This page covers a nanobody aimed at a STAS domain-containing protein from Methanoregulaceae; the sequence shown may be only one domain of it. The site was awkward because it was chemically mixed: exposed nonpolar side chains lay among basic ones, beside a polar loop. A binder had to bury greasy surface without leaving charges or hydrogen-bonding groups unsatisfied. Both the structures and the verdicts on binding were predicted, not measured, so whether any of these designs really binds is unknown.

Target: MEKNPQIIRLSGRIDATTAPGMEKELFSGIEEGTRAMIIDLEAVDYMSSAGLRVLLSALKKMKSVGGEVRLSSLQPHVREVFEMTGFSRLFTICADIDDAQTSF

Starting nanobody: EVQLAESGGGLVEPGGSLRLSCAASGRGFVLLEMGWGRQAPGKQRELVATIDFNGFTKYVDSVKGRFTISRDNAKNTVYLQMNSLKPEDTAVYYCNAEYLTDGFDLKNSWGQGTQVTVSS

Predicted structure:
């Protein structure tokens, strides 16, 4: 059984231009059989509606195959976006990578 | 369910200006993005301007520099300032909203439309 989650590290601005690349990376991992995923947002300083749509799609896809997604290391402005949209209630959000790995 | 109410359309001469407004109303939703589409006679509807909840805007090339989209998040309202209007801008303009329901379903809705006619 796989005990080690796949860690996907994102960076920079996640907007309509960059979100397709993020989507490709997340869904490629799922298609290759990843069932435990940590999305590290430490280096992400901007999250648009396009980025949120991709995260929601990835979460739904992972749940459909019995997998789990955790987010880690949200910067304050990105955390504020998640709280405003209600995404903070939808995702498991951890302080850092070590925290996100502890309960897999 | 989100309801969209457009206003501000009309008849204007080439070179003129109009300002469209669209208010979103309803219960239990969060607006992720709002915008304006237009449909000219015999053509498919096309999005021409969008604005997300962070204020990030996008425009099609044919309206860049002439149209400005803005929003008032407190009122869930989007505006389209249309300057330097041309006959080819003649269309029914529809408000568009992409929103998240309380159940975290992503929905997309269009308004009923408001006619803009640019004629000399």
């Amino acid at each position: 059984m796989e005990k080690n989650p796949q860690i996907i590290r994102l960076s920079g601005r996640i907007d309509a231009t960059t979100a397709p690349g993020m989507e490709k990376e997340l869904f490629s991992g799922i298609e290759e059989g990843t069932r435990a995923m940590i999305i590290d947002l430490e280096a992400v300083d901007y999250m648009s509606s396009a980025g949120l749509r991709v995260l929601l799609s990835a979460l739904k896809k992972m749940k459909s195959v019995g997998g789990e997604v955790r987010l880690s290391s949200l910067q304050p402005h990105v955390r504020e976006v998640f709280e405003m949209t209600g995404f903070s209630r939808l995702f498991t959000i951890c302080a850092d990578i070590d925290d996100a790995q502890t309960s897999f | 369910e989100v309801q969209l109410a457009e206003s501000g359309g009309g008849l204007v001469e080439p070179g003129g200006s109009l300002r469209l407004s669209c208010a979103a109303s309803g219960r239990g939703f969060v607006l992720l993005e709002m915008g304006w589409g237009r449909q000219a006679p015999g053509k498919q509807r096309e999005l021409v301007a969008t604005i997300d909840f962070n204020g990030f805007t996008k425009y099609v090339d044919s309206v860049k520099g002439r149209f400005t989209i803005s929003r008032d998040n407190a009122k869930n309202t989007v505006y389209l300032q249309m300057n330097s209007l041309k006959p080819e801008d003649t269309a029914v303009y529809y408000c568009n909203a992409e929103y998240l329901t309380d159940g975290f379903d992503l929905k997309n809705s269009w308004g009923q439309g408001t006619q803009v006619t640019v004629s000399s």

Numbering runs sequentially along each chain. On the target, Leu56, Leu59, Phe87 and Leu90 offered nonpolar surface near the basic Arg53 and Lys60, while Tyr46 to Ser49 formed the polar edge. In the starting model, the binder's Phe53 (CDR2) lay across Ser48, Ser49, Leu52, Val81 and Met84. Its neighbor Asn54 met Tyr46 and Met47. From CDR3, Glu98 paired with Arg53, and Leu100, Phe104 and Leu106 covered Phe87, Gly86, Leu90 and Arg53. Val30 in CDR1 touched Thr85. This design was the first template.

## Variant 1: F53Y

This CDR2 substitution kept the aromatic ring of Phe53 but added a hydroxyl. The old ring packed against the target's Ser48, Ser49, Leu52, Val81 and Met84.

Predicted binding was weaker, and the template stayed as it was. The model gave no reliable placement for Tyr53, so its contacts could not be read. The added polar group may have suited this largely nonpolar contact poorly while the neighboring residues were unchanged.

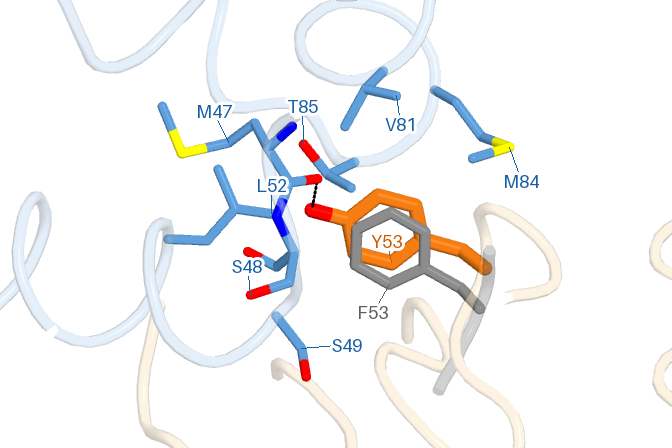
F53Y in close-up, with the old side chain gray, the new one orange, and the target's Met47, Ser48, Ser49, Leu52, Val81, Met84 and Thr85 blue. Each close-up shows one of several predicted models, with close polar atoms joined by dashes; the discussion ignores those that don't recur across predictions.

## Variant 2: N54E

Asn54, next along CDR2, packed on the target's Tyr46, and its side chain hydrogen-bonded to the backbone of Met47. The substitution brought in a longer, negatively charged side chain.

Much weaker predicted binding followed, so Asn54 was kept. No dependable pose emerged. A plausible reason is that a charged carboxylate could not stand in for the neutral amide.

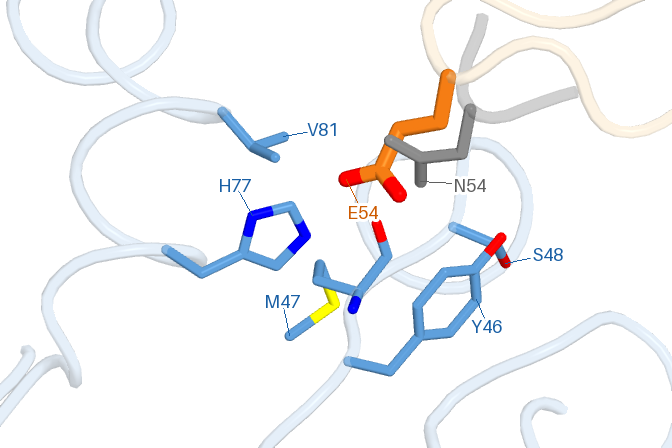
N54E in close-up, with the target's Tyr46, Met47, Ser48, His77 and Val81.

## Variant 3: F53V, N54I, E98Y

Three substitutions came together. Phe53 and Asn54 held the CDR2 contacts already described, and Glu98 in CDR3 formed a salt bridge with the target's Arg53. The replacements were a smaller nonpolar residue, a nonpolar residue and an uncharged aromatic one.

The model predicted much weaker binding, and the template was unchanged. None of the three new residues was placed with confidence. Lost ring surface, lost hydrogen bonding and a lost charge pair could each have contributed; the variant did not separate them.

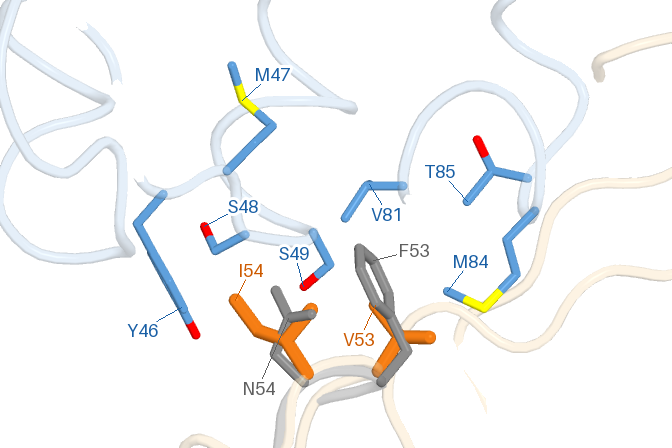
F53V and N54I in close-up, the variant laid onto the earlier design's pose, with the target's Tyr46, Met47, Ser48, Ser49, Val81, Met84 and Thr85.

## Variant 4: N54T

Here Asn54, with its Tyr46 packing and its hydrogen bond to the Met47 backbone, gave way to a smaller side chain that was still polar.

Binding was predicted to be weaker, and Asn54 stayed. Thr54 still packed on Tyr46 and hydrogen-bonded to it, but the bond to Met47 was gone. That loss probably mattered more than simply keeping a polar group.

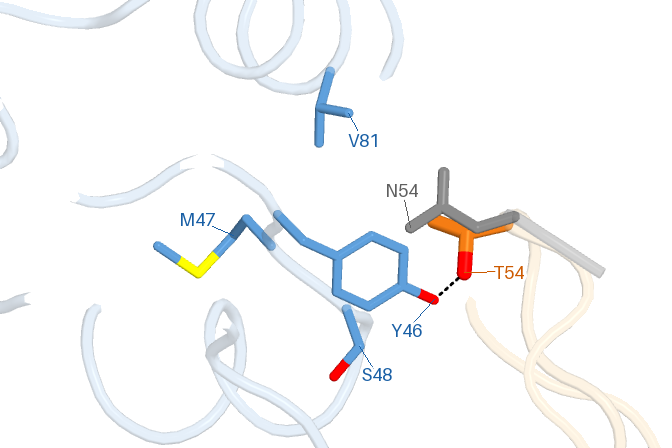
N54T in close-up, with the target's Tyr46, Met47, Ser48 and Val81.

## Variant 5: F29L

Phe29 sat in CDR1 and had no steady contact with the target. The substitution exchanged its aromatic ring for a smaller aliphatic side chain.

Predicted binding was stronger, so Leu29 entered the template. The backbones of Gly28 and Leu29 now hydrogen-bonded to the target's Arg89, and Val30 moved from Thr85 to Gly86 and Phe87. Packing of Phe53 on Met84 and of Glu98 on Arg53 dropped out. The smaller side chain may have let CDR1 settle closer to Arg89.

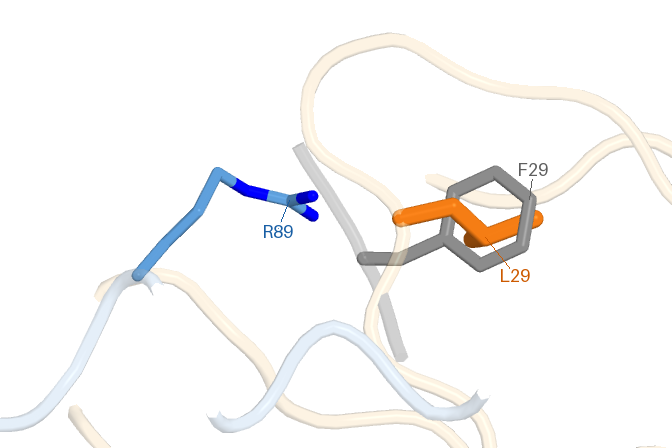
F29L in close-up, the old binder laid onto the new pose, with the target's Arg89.

## Variant 6: N54A

In the updated template, Asn54 packed on Tyr46, hydrogen-bonded to it, and also bonded to the Met47 backbone. Alanine cut the side chain back to a methyl group.

This came out as weaker predicted binding, and the template kept Asn54. Ala54 made only slight contact with Tyr46, and Leu32 lost its packing on Thr85. A methyl group cannot form the side-chain hydrogen bonds that asparagine had supplied, which likely explains at least part of the drop.

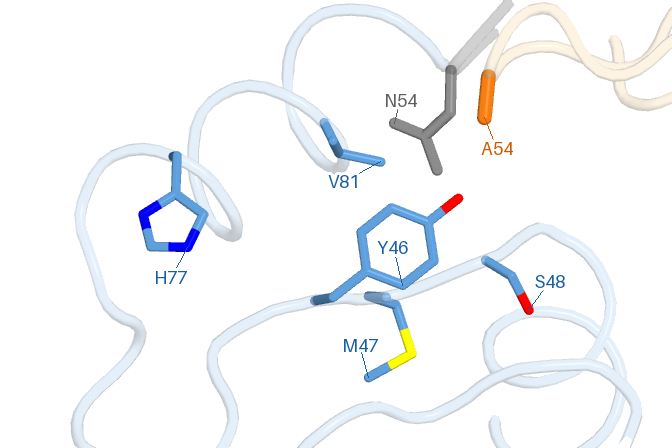
N54A in close-up, with the target's Tyr46, Met47, Ser48, His77 and Val81.

## Variant 7: L31V

Leu31 in CDR1 met the target through a backbone-to-backbone hydrogen bond with Thr85. Valine was a modest change to another nonpolar side chain.

The prediction was weaker binding; Leu31 remained. Val31 had no steady contact, and Leu29 lost its bond to Arg89. Val30 regained Thr85, Glu98 regained packing on Arg53, and Leu100 shifted from Leu90 to Phe87. The lost backbone bonds probably outweighed those gains.

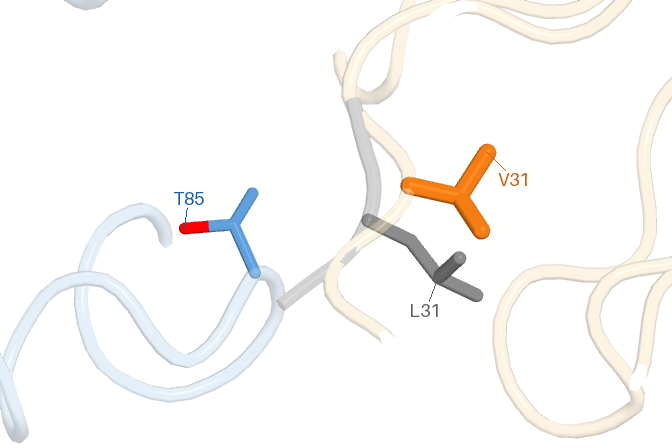
L31V in close-up, with the target's Thr85.

## Variant 8: E33M

Glu33, also in CDR1, made only a light contact with the target's Arg53. Methionine removed its negative charge.

Predicted binding was much weaker, and Glu33 stayed in the template. The new residue had no trustworthy pose. Putting a neutral side chain near a basic one may have cost a favorable attraction, even though the original contact was slight.

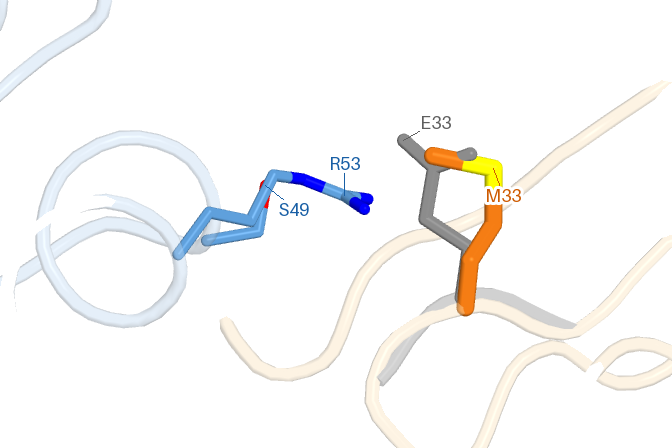
E33M in close-up, the variant laid onto the earlier design's pose, with the target's Ser49 and Arg53.

## Variant 9: L29F, N54R, K58E

This set restored Phe at position 29, where the backbone of Leu29 bonded to Arg89. It also put a large positive side chain in place of Asn54, which held Tyr46 and Met47, and reversed the charge of Lys58, a CDR2 residue without steady target contact.

Much weaker predicted binding left the template as it was. None of the new residues was confidently placed. The bulk and charge of Arg54 may have fitted badly, but the three effects could not be separated.

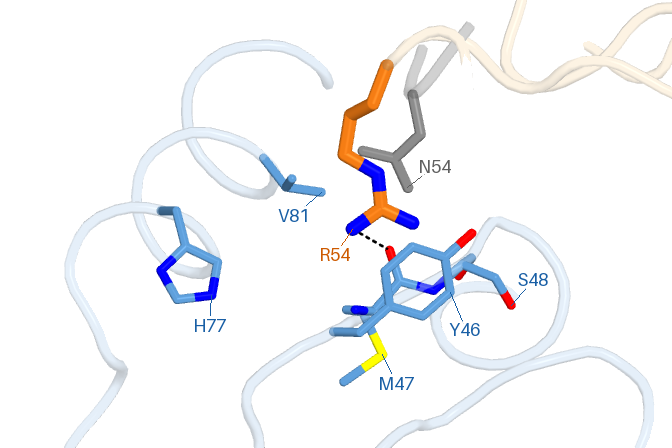
N54R in close-up, with the target's Tyr46, Met47, Ser48, His77 and Val81.

## Variant 10: D52N, F53Y, D105Q

Asp52 in CDR2 lightly touched Ser49. Phe53 packed on Ser48, Ser49, Leu52, Val81 and Thr85, and Asp105 in CDR3 formed a salt bridge with Lys60. Two of the substitutions replaced acids with neutral amides; the third added a hydroxyl to the ring.

The set was predicted to bind much more weakly and was not carried forward. No reliable pose was available for the changed residues. Loss of the charge pair with Lys60 was one likely cost, though not an isolated one.

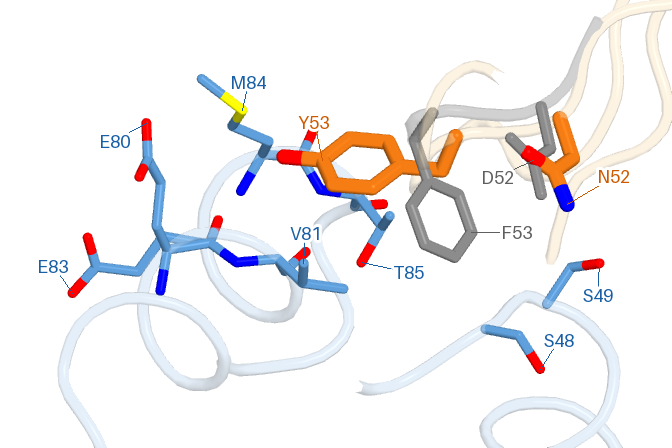
D52N and F53Y in close-up, the variant laid onto the earlier design's pose, with the target's Ser48, Ser49, Glu80, Val81, Glu83, Met84 and Thr85.

## Variant 11: F56E

Phe56, in CDR2, had no steady target contact. Glutamate replaced its nonpolar ring with a negative charge.

Stronger predicted binding made this the new template, now carrying Leu29 and Glu56. Glu56 formed a salt bridge with the target's Arg13 and both packed on and hydrogen-bonded to Tyr46. Glu33 gained a salt bridge with Arg53, and Val30 moved from Gly86 to Met84, while the Gly28 and Leu29 bonds to Arg89 disappeared. The new charge pairing plausibly repaid those losses.

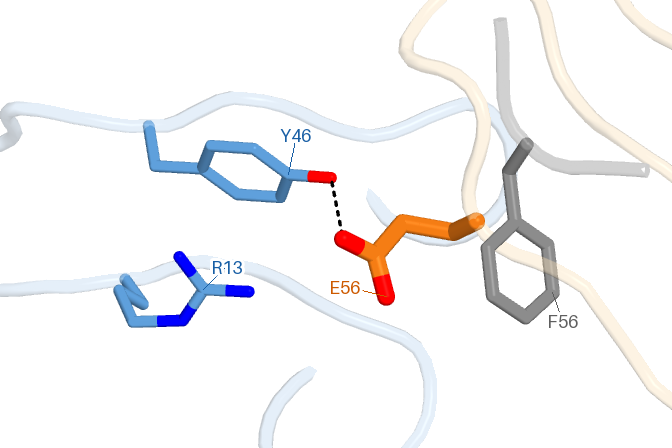
F56E in close-up, with the target's Arg13 and Tyr46.

## Variant 12: D105R

Asp105 held its salt bridge with Lys60. Arginine reversed the charge at that CDR3 position.

Binding was predicted to be much weaker, so Asp105 was retained. Arg105 made no steady contact, and Val30 left Met84 for Thr85. Like charges facing each other at Lys60 offer a simple likely reason.

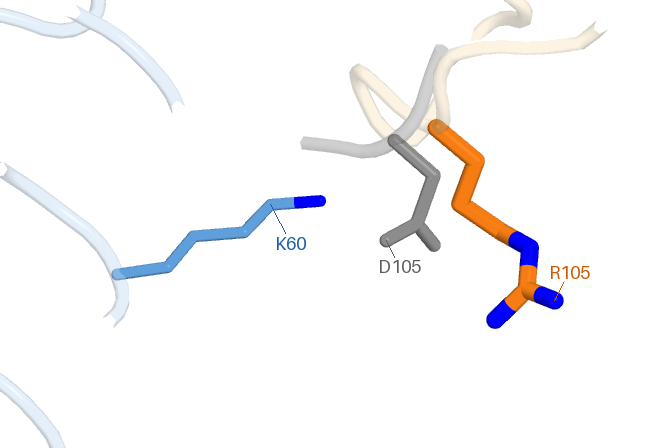
D105R in close-up, with the target's Lys60.

## Variant 13: F53Y

The same single change as in the first variant was now made beside Leu29 and Glu56. Phe53 was packing on Ser48, Ser49, Leu52, Val81, Met84 and Thr85.

Predicted binding was much weaker, and the template held. Tyr53 hydrogen-bonded to the backbones of Met47 and Ser49, yet lost packing on Ser48 and Met84. Elsewhere, the Glu33 salt bridge with Arg53 and Val30's contacts with Met84 vanished. The extra polarity probably did not make up for the disturbed contacts.

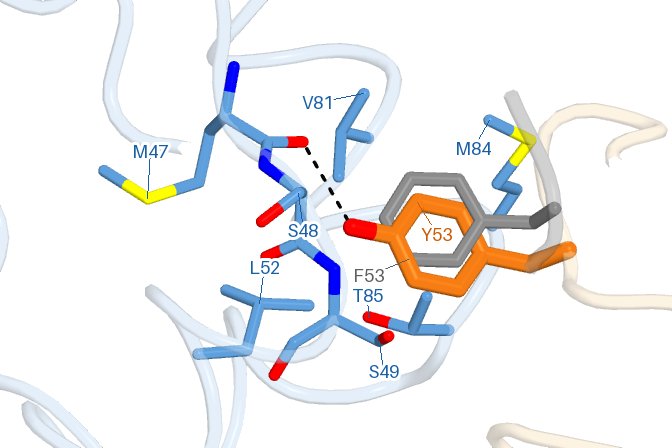
F53Y in close-up, with the target's Met47, Ser48, Ser49, Leu52, Val81, Met84 and Thr85.

## Variant 14: N54A

Alanine was also placed at position 54 of this template, where Asn54 packed on Tyr46 and bonded to the Met47 backbone.

The result was much weaker predicted binding, and Asn54 remained. Ala54 still packed on Tyr46 but lost the Met47 bond; Val30 lost Met84 and Leu32 lost Thr85. With the neighboring residues unchanged, the missing amide was again a likely cause.

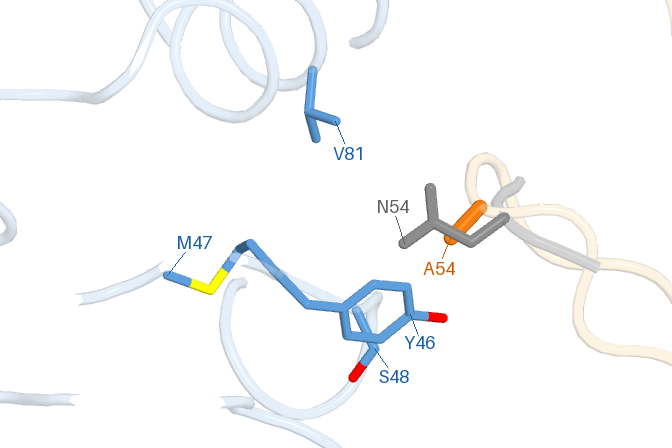
N54A in close-up, with the target's Tyr46, Met47, Ser48 and Val81.

## Variant 15: F53L

Leucine kept position 53 nonpolar but removed the ring that covered Ser48, Ser49, Leu52, Val81, Met84 and Thr85.

Predicted binding was weaker, leaving Phe53 in place. Leu53 no longer reached Ser48 or Met84, and the Glu33 salt bridge with Arg53 was lost, although Asp52 gained contacts with Tyr46 and Ser48. The smaller, non-aromatic side chain probably covered too little surface.

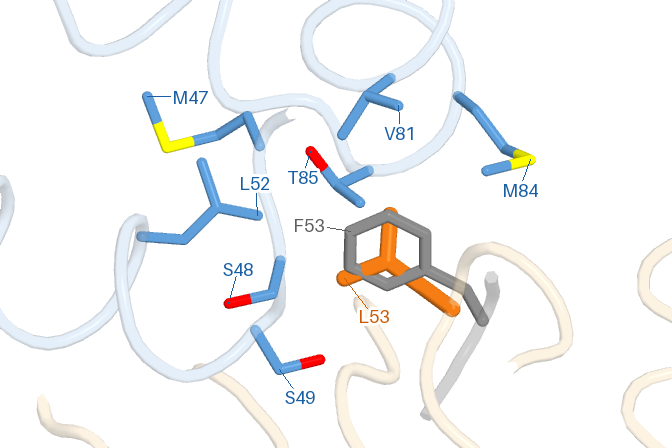
F53L in close-up, with the target's Met47, Ser48, Ser49, Leu52, Val81, Met84 and Thr85.

## Variant 16: F53Y, N54A, G55P

Three adjacent CDR2 residues changed together. Phe53 had its broad packing, Asn54 its contacts with Tyr46 and Met47, and Gly55 no steady target contact. The replacements were a hydroxylated ring, a methyl group and a rigid proline.

Predicted binding was stronger, and all three substitutions joined Leu29 and Glu56 in the template. Tyr53 now packed on Met84 and Thr85 only. Ala54 packed on Tyr46 and Ser48, with its backbone bonded to His77, and the Pro55 backbone bonded to Tyr46. Gly28 and Leu29 regained Arg89. Since F53Y and N54A had each failed to help alone, the gain probably depended on a rearranged loop; proline's stiffness may have contributed, but G55P was not tested alone.

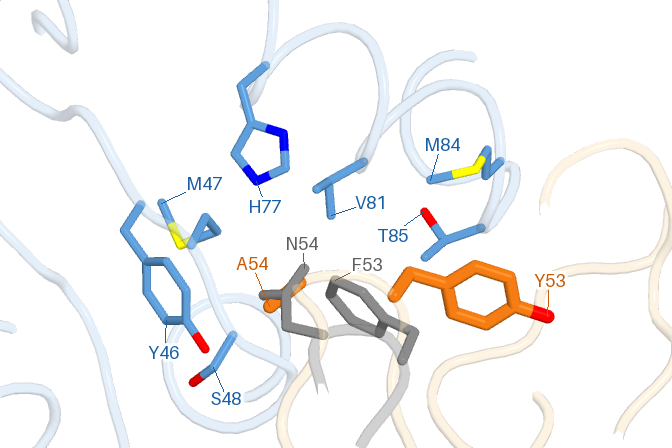
F53Y and N54A in close-up, with the target's Tyr46, Met47, Ser48, His77, Val81, Met84 and Thr85.

## Variant 17: Y53V, E98Y, F104M

Tyr53 packed on Met84 and Thr85, Glu98 formed a salt bridge with Arg53, and Phe104 packed on Leu56, Leu59, Lys60 and Leu90 while its backbone bonded to Lys60. The substitutions removed two aromatic rings and one negative charge.

Much weaker predicted binding followed, and the template was kept. Val53 gained several contacts, including Ser48 and Val81, but Tyr98 only packed on Arg53, and Met104 exchanged Leu90 for Lys63. The lost charge pair was a likely contributor, with no way to apportion the effect.

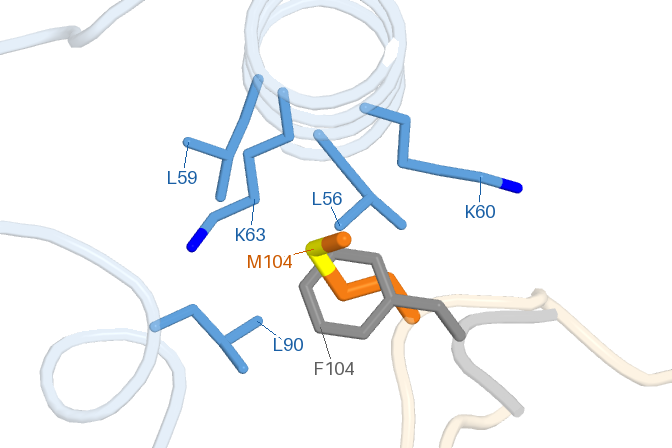
F104M in close-up, with the target's Leu56, Leu59, Lys60, Lys63 and Leu90.

## Variant 18: L32H, F104W, L106I

Leu32 in CDR1 packed on Arg53 and Phe87. Phe104 covered Leu56, Leu59, Lys60 and Leu90, and Leu106 packed on Arg53 and Leu56. The set introduced a more polar ring, a larger ring and a differently branched aliphatic side chain.

The prediction was much weaker binding, so none was adopted. No new residue had a confident placement. Altered size and polarity may have upset the nonpolar packing, but the contributions remained unresolved.

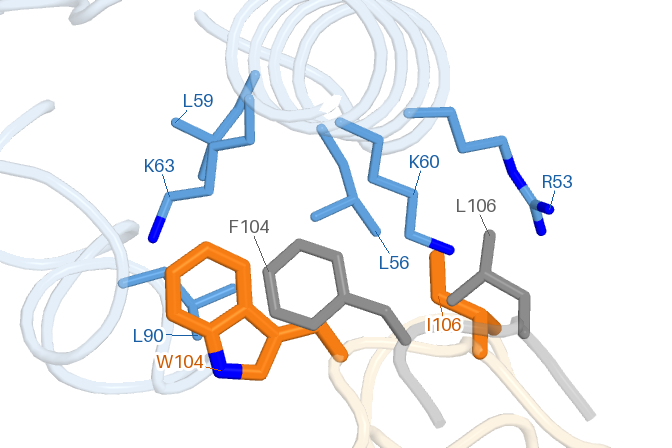
F104W and L106I in close-up, with the target's Arg53, Leu56, Leu59, Lys60, Lys63 and Leu90.

## The final design

The overall best was the template from variant 16, carrying F29L, F53Y, N54A, G55P and F56E. Its predicted binding was much stronger than that of the starting nanobody.

Final nanobody: EVQLAESGGGLVEPGGSLRLSCAASGRGLVLLEMGWGRQAPGKQRELVATIDYAPETKYVDSVKGRFTISRDNAKNTVYLQMNSLKPEDTAVYYCNAEYLTDGFDLKNSWGQGTQVTVSS

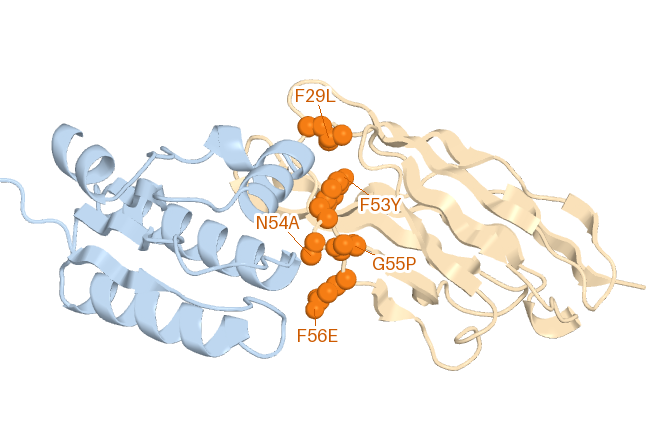
The whole final complex, with the target pale blue, the binder pale orange, and the side chains that differ from the start shown as orange spheres.

## What this target wants from a binder

The predictions favored acidic side chains facing the target's basic residues. In the final model, Glu33 and Glu98 paired with Arg53, and Asp105 with Lys60. Neutralizing Glu33 or reversing Asp105 was costly in single tests; the evidence for Glu98 came only from combined changes. Glu56 also helped, although its early contact with Arg13 gave way to packing on Ser48 in the final model.

They also favored nonpolar cover from CDR3: Leu100, Phe104 and Leu106 over Leu56, Leu59 and Leu90. Phe104 and Leu106 were changed only within losing sets, and Leu100 was never varied, so their individual importance is less certain. In CDR1, Leu29 was preferred to Phe29 in the starting context, and Leu31 to Val31, consistent with a loop that meets Arg89 and Thr85 through its backbone.

Positions 53 to 55 were best treated as a unit. Phe53 with Asn54 worked in the earlier loop, and Tyr53 with Ala54 worked alongside Pro55. Tyrosine or alanine alone weakened the prediction, as did Leu53, Glu54 and Thr54. The predictions therefore advise against swapping single residues here without considering the whole loop, and against removing or reversing the negative charges near Arg53 and Lys60.